Antibody recognition of a DUF4258 domain-containing protein

The target is a DUF4258 domain-containing protein from Hyphomicrobiales, or possibly one domain of it.

Target sequence: MLKPVVYTDHANTVLLDRGLNPASVERVLREPQWIEPDRIDPAVVRYFGAVPERDGRYLRVAAVETPVNFRIASVFLDRRARPK

The site spans the strand from Gln33 to Pro37, the loop from Asp38 to Ala43, and nearby strand and loop residues including Val45, Glu65 and Pro67. The binder is an antibody Fv.

Starting sequences: VH: DVQLQESGPSLVKPSQTLSLTCSVTGDSITSSWWSWIRKFPGNRLEYMGYVLHDGSTVYNPSLKSRISITRDTSKNQYYLDLNSVTTEDTATYYCANMAGDYWGQGTLVTVSA VL: DIVLTQSPATLSVTPGNSVSLSCRASQSVVTQLHWYQQKSHESPRLLIKYIKFRASGIPSRFSGSGSGTDFTLSINSVETEDFGMYFCQQSFSTPFTFGGGTKLEIK

A model of the two together, with the target as the first chain:
């Protein structure tokens, strides 16, 4: 059973505004190309993955993982992100 | 490129305060959070505490009455003060970034009468 | 505090053979488990972050696996430069903690 993903209102707004579907966000979250800690909030982790429908841009998904869910804090198409 | 460098005394007497400086180049200490870690004889590593992006601190409870971590953003440095040291505080002290991919070279501090 | 228990304490291996190092957490750390290498007279070096992601510049012979409370660092075809100490570290709950380490030595 996959751990459920919970979105904030801000994250939902970004998805709608950018035409991103939750499946892309969940793919990046579950199969990230790379991961970094958030620079500000120690509970938050940033997950990165390419979004094929967006011309090689990388999706940055900031989330908190708990034993029972992922809580999405933000979603961002990061023009400047590159694999490390 | 990010670089960290510890500086301070190598010998401290019991009951005194151990004071160390970490100098950071290649990144701002306000854009991330930064830690002090020590390695005891016998290869045991201990996170002592960290200073967050906003200057707030998180300390290991085992040290909380004795530890203070501060910073000077104009010098891009952060500091460790450990009060009332004993010989049990003899260790190599490291500064490191949050992600753990940049560490200082380490400085051995011996606590001896 | 979350206790990380590493086993074995010492692992003797002939170069070219493969090894696995174990780290067990006293409670779930979800995916916030990292591995460090430390050779004599050097600072710790991040090898693997978040269970399975190699840090920059780490050779592909290093890999990580596991979940929740049980984690493994694997070294395929050990090279002479790999001998030294290996530590797991959790970043799920403060204070962050390290395991006691595994010494990898030549057989």
């Amino acid at each position: 059973m996959l751990k459920p993903v919970v979105y904030t209102d801000h994250a939902n707004t970004v998805l709608l505004d950018r035409g991103l579907n939750p499946a892309s966000v969940e793919r990046v979250l579950r199969e990230p190309q790379w991961i970094e800690p958030d620079r500000i909030d120690p509970a938050v982790v940033r997950y990165f993955g390419a979004v094929p429908e967006r011309d090689g841009r990388y999706l940055r998904v900031a989330a908190v993982e708990t034993p029972v869910n992922f809580r999405i804090a933000s979603v961002f198409l990061d023009r400047r992100a590159r694999p490390k | 490129d990010v670089q960290l460098q510890e500086s301070g005394p190598s010998l401290v007497k019991p009951s005194q305060t151990l004071s160390l400086t970490c100098s950071v180049t290649g990144d701002s200490i306000t854009s991330s959070w930064w830690s002090w870690i020590r390695k005891f004889p016998g290869n045991r590593l201990e996170y002592m505490g960290y200073v967050l992006h906003d200057g707030s601190t998180v300390y290991n409870p085992s040290l909380k009455s004795r530890i203070s971590i501060t910073r000077d953003t104009s010098k891009n440095q952060y500091y460790l003060d450990l009060n009332s040291v004993t010989t049990e505080d003899t260790a190599t002290y490291y500064c490191a970034n949050m992600a753990g991919d940049y560490w200082g070279q380490g400085t051995l501090v011996t606590v001896s009468a | 505090d979350i206790v990380l228990t590493q086993s074995p304490a010492t692992l003797s291996v002939t170069p070219g053979n493969s090894v696995s190092l174990s780290c067990r957490a006293s409670q779930s750390v979800v995916t916030q488990l990292h591995w460090y290498q430390q050779k004599s007279h050097e600072s710790p070096r991040l090898l693997i972050k978040y269970i399975k992601f190699r840090a920059s510049g780490i050779p592909s012979r290093f890999s990580g696996s596991g979940s929740g409370t049980d984690f493994t660092l694997s070294i395929n075809s050990v090279e002479t430069e790999d001998f030294g100490m290996y530590f797991c570290q959790q970043s799920f709950s403060t204070p962050f903690t390290f395991g006691g380490g595994t010494k990898l030595e030549i057989k």

Binder residues carry the prefix VH or VL, and all others belong to the target. Numbering is sequential along each chain. Every structure and outcome here is a computational prediction, not an assay result. Each design is compared with the working design, the best so far, which is initially the starting Fv.

Design 1. VL Val30Lys and VL Phe53Ile replace a CDR-L1 valine resting on Glu65 and Pro67 and a CDR-L2 ring lying against Trp34 and Ile35. The pair is computed to be strongly unfavorable. No reliable binding mode emerges, perhaps because two nonpolar contacts are disturbed at once.

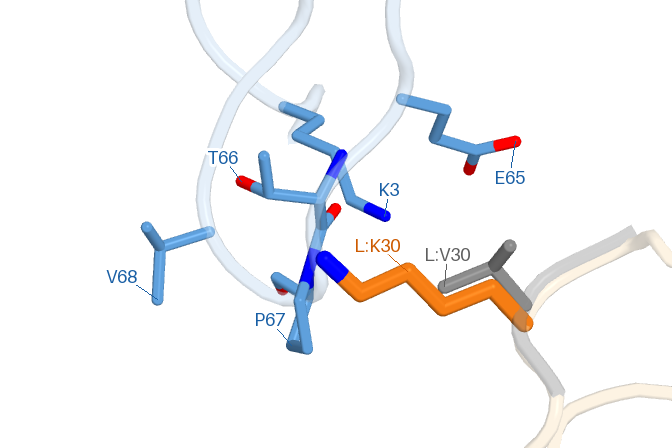
VL Val30Lys overlaid on the earlier pose near Glu65 and Pro67, with the old side chain gray, the new one orange and target residues blue. Here and below, any dashes link polar atoms that lie close in one sampled model; a bond that most other predictions lack is treated as absent in the text.

Design 2. VH Ser31Glu alters a CDR-H1 serine hydrogen-bonded to Arg39, while VL Val30His alters the valine on Glu65 and Pro67. The result is computed to be highly unfavorable. The Fv cannot be placed with confidence, so the cause is unclear, but offering Arg39 another acid does not rescue this pair.

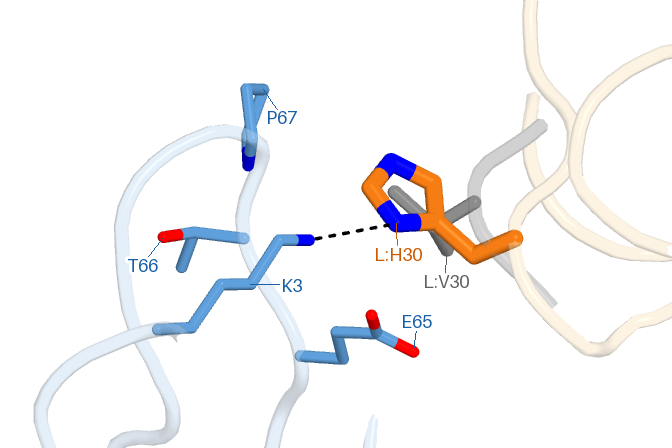
VL Val30His beside Lys3, Glu65, Thr66 and Pro67.

Design 3. VL Thr31Ser trims a residue hydrogen-bonded to Glu65, and VL Phe96Tyr adds a hydroxyl to a CDR-L3 ring with no lasting target contact. This is computed to be favorable, and it becomes the working design. VL Ser31 bonds to Glu65 through both side chain and backbone, VL Tyr96 grazes Pro42, and VL Tyr50 gains contact with Pro37. Losing a methyl group may let CDR-L1 settle closer, although either substitution could be responsible.

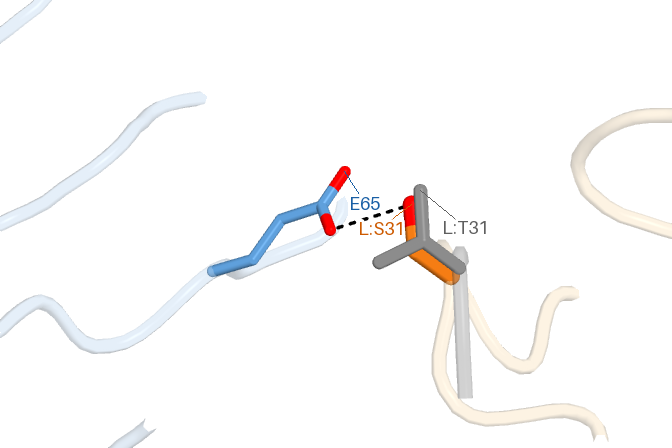
VL Thr31Ser beside Glu65.

Design 4. VL Val30Lys is paired with VL Phe53Ala. The valine currently touches Glu65, Thr66 and Pro67, and the phenylalanine Pro32 and Ile35. The combination is computed to be severely unfavorable, with no dependable pose. As in design 1, the lysine and the missing ring cannot be judged separately.

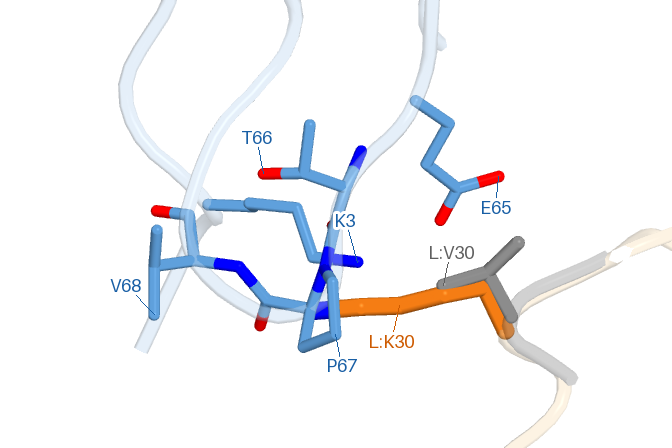
VL Val30Lys overlaid on the earlier pose near Lys3, Glu65 and Pro67.

Design 5. VH Ser32Leu enlarges a CDR-H1 residue that brushes Arg39, and VL Ser31Glu replaces the serine bonded to Glu65. These substitutions are computed to be strongly unfavorable, leaving the complex ill defined. Repulsion between the new carboxylate and Glu65 is a plausible cause.

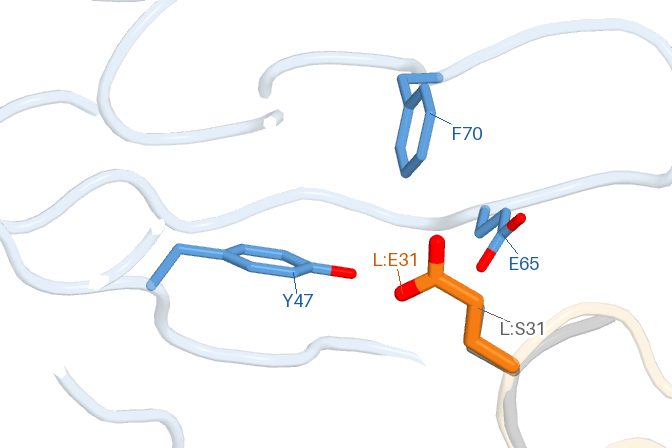
VL Ser31Glu overlaid on the earlier pose near Tyr47, Glu65 and Phe70.

Design 6. VH Ser31Asp changes a serine whose backbone and side chain both bond to Arg39, and VL Tyr96Ile removes the ring skimming Pro42. The effect is computed to be unfavorable. The aspartate keeps only the backbone bond and forms no salt bridge, the isoleucine makes no stable contact, and VL Tyr50 leaves Pro37. These small losses probably add up.

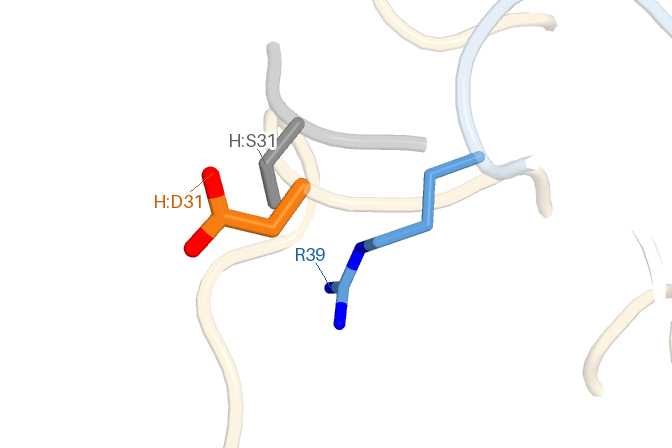
VH Ser31Asp beside Arg39.

Design 7. VH Ala99Tyr enlarges a CDR-H3 residue touching Pro37, and VL Val30Leu lengthens the one on Glu65, Thr66 and Pro67. Together they are computed to be very unfavorable. Both keep their partners and the tyrosine adds a bond to the Asp38 backbone, while VL Tyr50 loses Pro37. The contacts hardly explain so large a drop, though the new ring may crowd the proline.

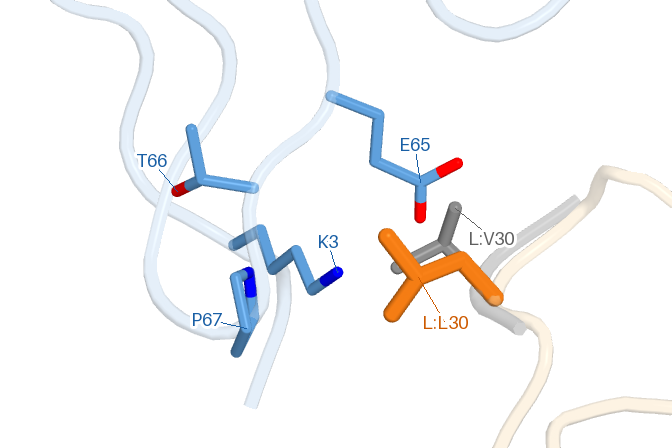
VL Val30Leu beside Glu65, Thr66 and Pro67.

Design 8. VL Val30Leu, again at the contact with Glu65, Thr66 and Pro67, accompanies VL Tyr50Val, which removes a CDR-L2 ring spanning Ile35, Pro37 and Val45. The change is computed to be strongly unfavorable, and no convincing pose is found. Valine is probably too short to cover that nonpolar patch.

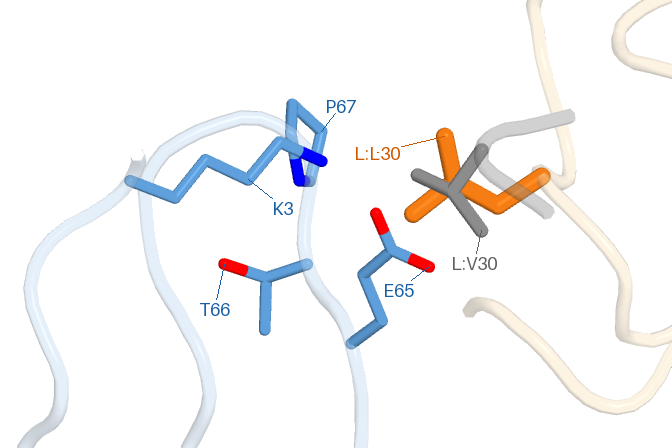
VL Val30Leu with Lys3, Glu65, Thr66 and Pro67.

Design 9. VH Ala99Gly deletes a methyl group touching Pro37, and VL Tyr50Ile replaces the ring over Ile35, Pro37 and Val45. This pairing is computed to be highly unfavorable, and the binding mode is uncertain. With design 8, it suggests that a branched aliphatic group cannot stand in for the flat ring, although glycine may also loosen CDR-H3.

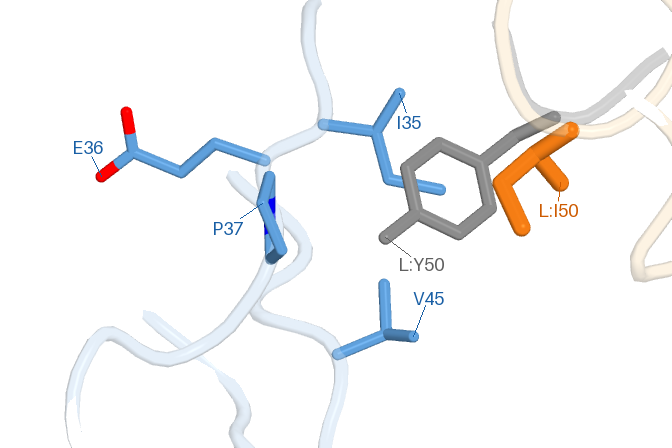
VL Tyr50Ile overlaid on the earlier pose near Ile35, Pro37 and Val45.

Design 10. VH Trp33Arg replaces a CDR-H1 residue that rests on Pro42 and bonds to the Ile40 backbone, and VL Ser31Tyr replaces the serine bonded to Glu65. The outcome is computed to be severely unfavorable, without a trustworthy complex. Arginine may pack poorly on the proline and repel Arg39, and a rigid ring may fit badly beside Glu65.

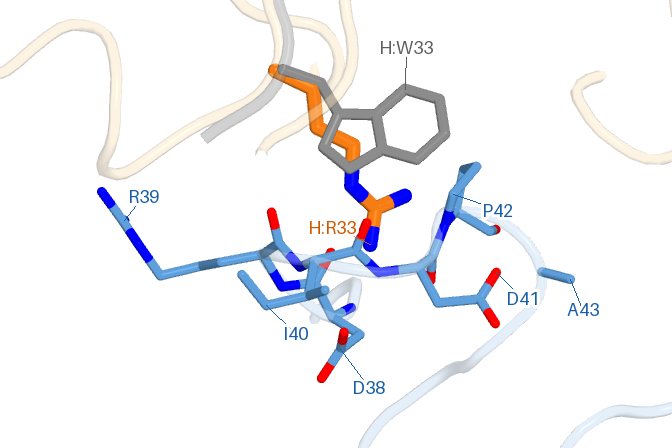
VH Trp33Arg overlaid on the earlier pose near Arg39, Ile40 and Pro42.

Design 11. VL Gln32Asn shortens a CDR-L1 residue lightly touching Pro42, Ala43 and Val45, and VL Lys49Arg changes a framework residue at the edge of Ile35. The two are computed to be strongly unfavorable. No pose is well supported, and such faint original contacts do not explain why.

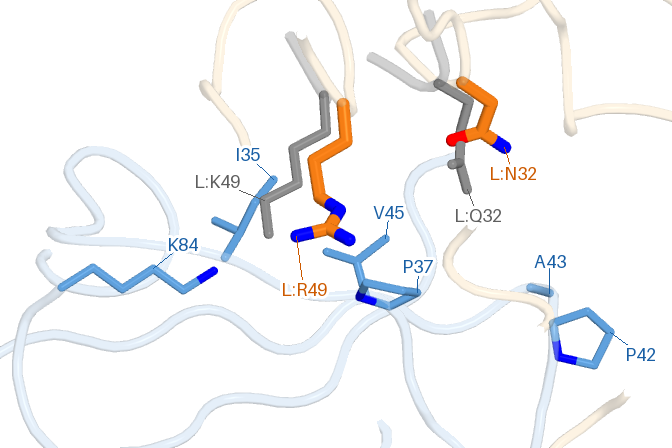
VL Lys49Arg and VL Gln32Asn near Ile35, Pro42, Ala43 and Val45.

Design 12. VH Gly100Asp adds an acid at a CDR-H3 position with no persistent contact, and VL Gln32Arg lengthens the residue skirting Pro42, Ala43 and Val45. The pair is computed to be favorable, and both substitutions enter the working design. The aspartate forms a salt bridge with Arg39, while the arginine bonds to the backbone of Pro42 and Ala43 and lies against Ala43. VH Ser32 and VH Trp33 gain bonds to the Arg39 backbone, though VL Val30 loses Thr66. Holding the target loop from both chains is the likely benefit.

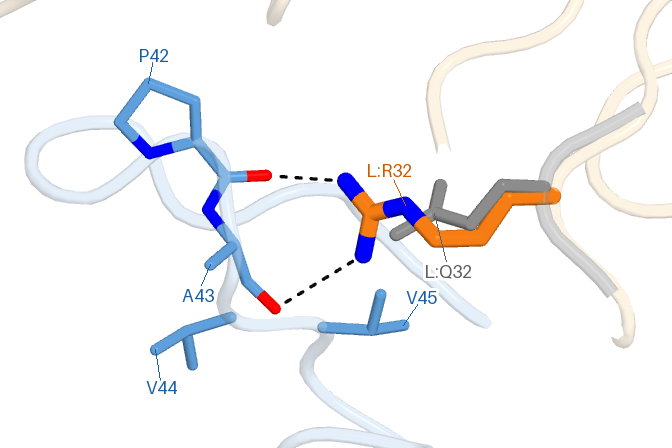
VL Gln32Arg beside Pro42, Ala43, Val44 and Val45.

Design 13. VH Trp33Tyr changes a residue that covers Arg39, Ile40 and Pro42 and bonds to the backbone of Asp38 and Arg39. VH Asp100Glu lengthens the acid paired with Arg39. The result is computed to be neutral, so the working design stands. Tyrosine gives up Asp38 and Ile40 but retains the rest, and glutamate keeps the salt bridge while also resting on Arg39. A ring and an acid apparently preserve what matters.

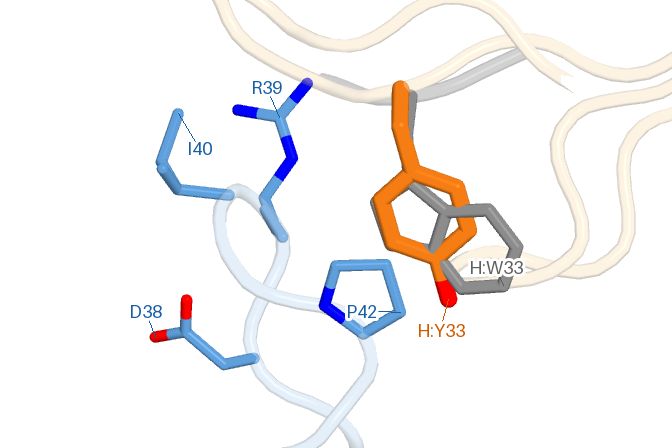
VH Trp33Tyr beside Asp38, Arg39, Ile40 and Pro42.

Design 14. VH Ser31Arg replaces a serine now bonded to Arg39 only through its backbone, and VH Trp33Tyr again replaces the indole lying along Asp38 to Pro42. This too is computed to be about neutral and is not adopted. The tyrosine holds Arg39 and Pro42 as before. The arginine keeps the backbone bond, which needs no particular side chain and may explain the tolerance.

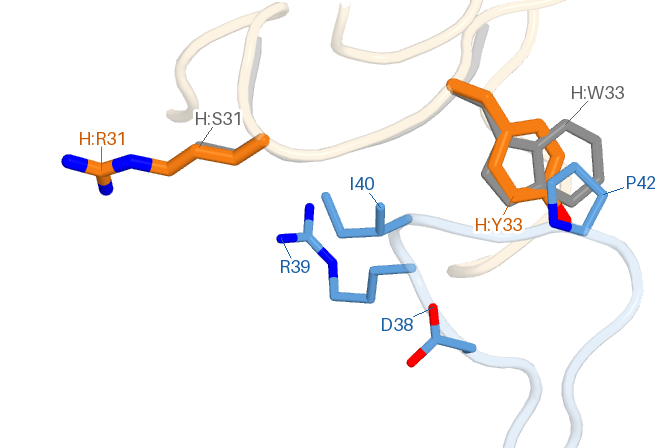
VH Trp33Tyr and VH Ser31Arg near Arg39, Ile40 and Pro42.

Design 15. VL Val30Trp enlarges the residue on Glu65 and Pro67, and VL Phe53Arg replaces the ring on Pro32, Trp34 and Ile35. The substitutions are computed to be strongly unfavorable. Tryptophan additionally reaches Lys3, but VL Ser31 loses its backbone bond to Glu65. Arginine bonds to the backbone of Pro32 and Gln33, yet packs only against Ile35. The new contacts seemingly fail to repay the lost aromatic packing or a disturbed CDR-L1.

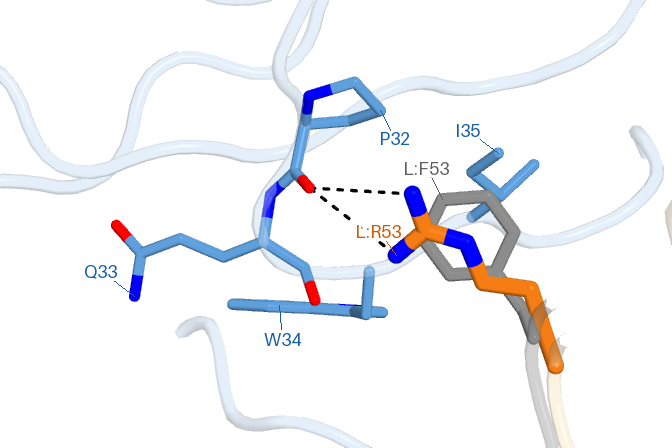
VL Phe53Arg beside Pro32, Gln33, Trp34 and Ile35.

Design 16. VH Ser32Arg changes a serine that touches Arg39 and bonds to its backbone, and VL Arg32Trp removes the arginine bonded to Pro42 and Ala43. This design is computed to be unfavorable. The new arginine sits close to Arg39, and VH Asp27 loses its salt bridge there, plausibly through charge crowding. Tryptophan rests on Ala43 and Val45 and bonds to the Glu65 backbone, and VL Val30 regains Thr66. However, the bonds to Pro42 and Ala43 disappear, as does the backbone bond from VL Ser31 to Glu65.

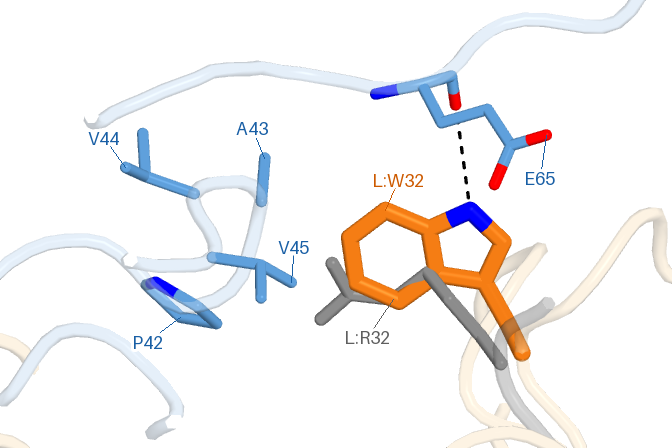
VL Arg32Trp beside Pro42, Ala43, Val45 and Glu65.

Design 17. VL Val30Leu and VL Ser31Arg alter the residues that respectively pack on Glu65 and Pro67 and hydrogen-bond to Glu65. The net effect is computed to be neutral, and the working design is kept. Leucine adds Thr66, and VL Phe53 picks up Gln33. Arginine forms a salt bridge with Glu65, touches Tyr47 and bonds to the Leu29 backbone, perhaps just replacing the serine's bonds. Leucine's tolerance here suggests that its partner substitutions caused the losses in designs 7 and 8.

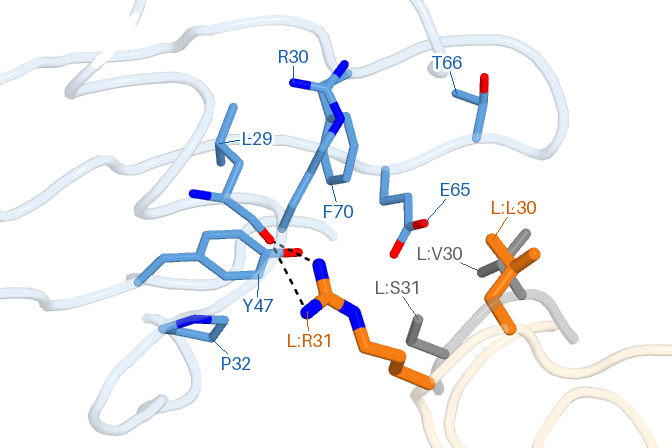
VL Val30Leu and VL Ser31Arg near Leu29, Tyr47, Glu65 and Thr66.

Design 18. VH Ser31Arg, at the backbone bond to Arg39, is combined with VH Trp33Leu, which removes the indole along Asp38 to Pro42. The combination is computed to be unfavorable. Leucine touches only Pro42, VH Arg31 and VH Ser32 lose hold of Arg39, and VH Tyr50 leaves Pro42. Design 14 differs only by having tyrosine in place of this leucine, so a ring here appears to support the neighboring contacts.

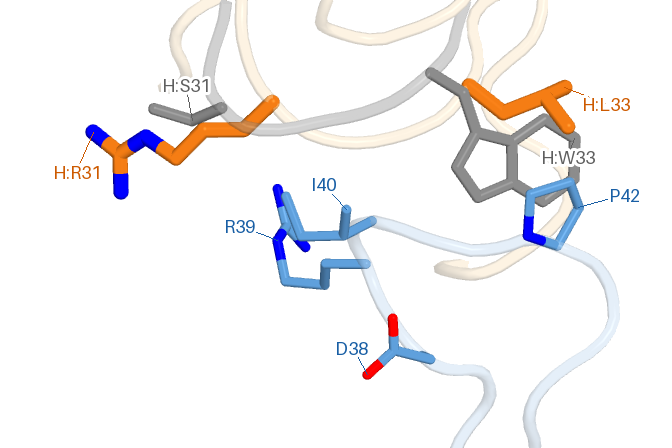
VH Trp33Leu and VH Ser31Arg near Asp38, Arg39 and Pro42.

The best overall is design 12, carrying VH Gly100Asp, VL Thr31Ser, VL Gln32Arg and VL Phe96Tyr. It is computed to be far more favorable than the starting Fv, with a confidently predicted interface.

Final sequences: VH: DVQLQESGPSLVKPSQTLSLTCSVTGDSITSSWWSWIRKFPGNRLEYMGYVLHDGSTVYNPSLKSRISITRDTSKNQYYLDLNSVTTEDTATYYCANMADDYWGQGTLVTVSA VL: DIVLTQSPATLSVTPGNSVSLSCRASQSVVSRLHWYQQKSHESPRLLIKYIKFRASGIPSRFSGSGSGTDFTLSINSVETEDFGMYFCQQSFSTPYTFGGGTKLEIK

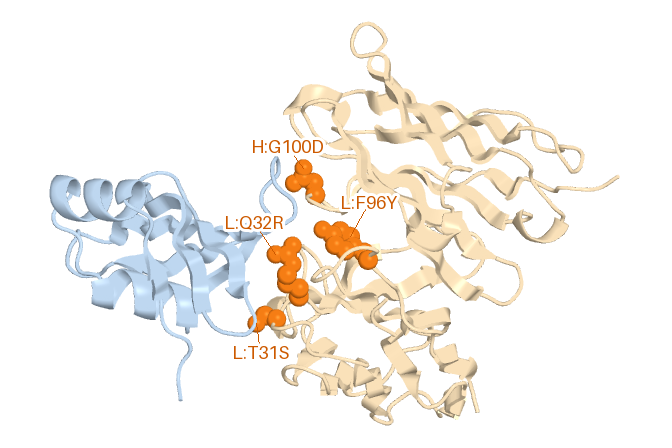
The final complex, with the target pale blue, the binder pale orange and side chains that differ from the start as orange spheres.

The predictions favor a binder that holds the Asp38 to Ala43 loop from both sides. That means acids at VH 27 and VH 100 for Arg39, tryptophan or tyrosine at VH 33 over Pro42, a small serine at VH 32, and arginine at VL 32 to bond with the loop's backbone. They also favor keeping VL Tyr50 and VL Phe53 on the nonpolar patch around Ile35, valine or leucine at VL 30 against Pro67, and serine or arginine at VL 31 for Glu65.

Because substitutions come in pairs, most individual effects remain inferences. With that reservation, the predictions argue against replacing these aromatic rings with aliphatic or charged groups, placing an acid beside Glu65 or a positive charge at VH 32, and putting charged or aromatic side chains at VL 30.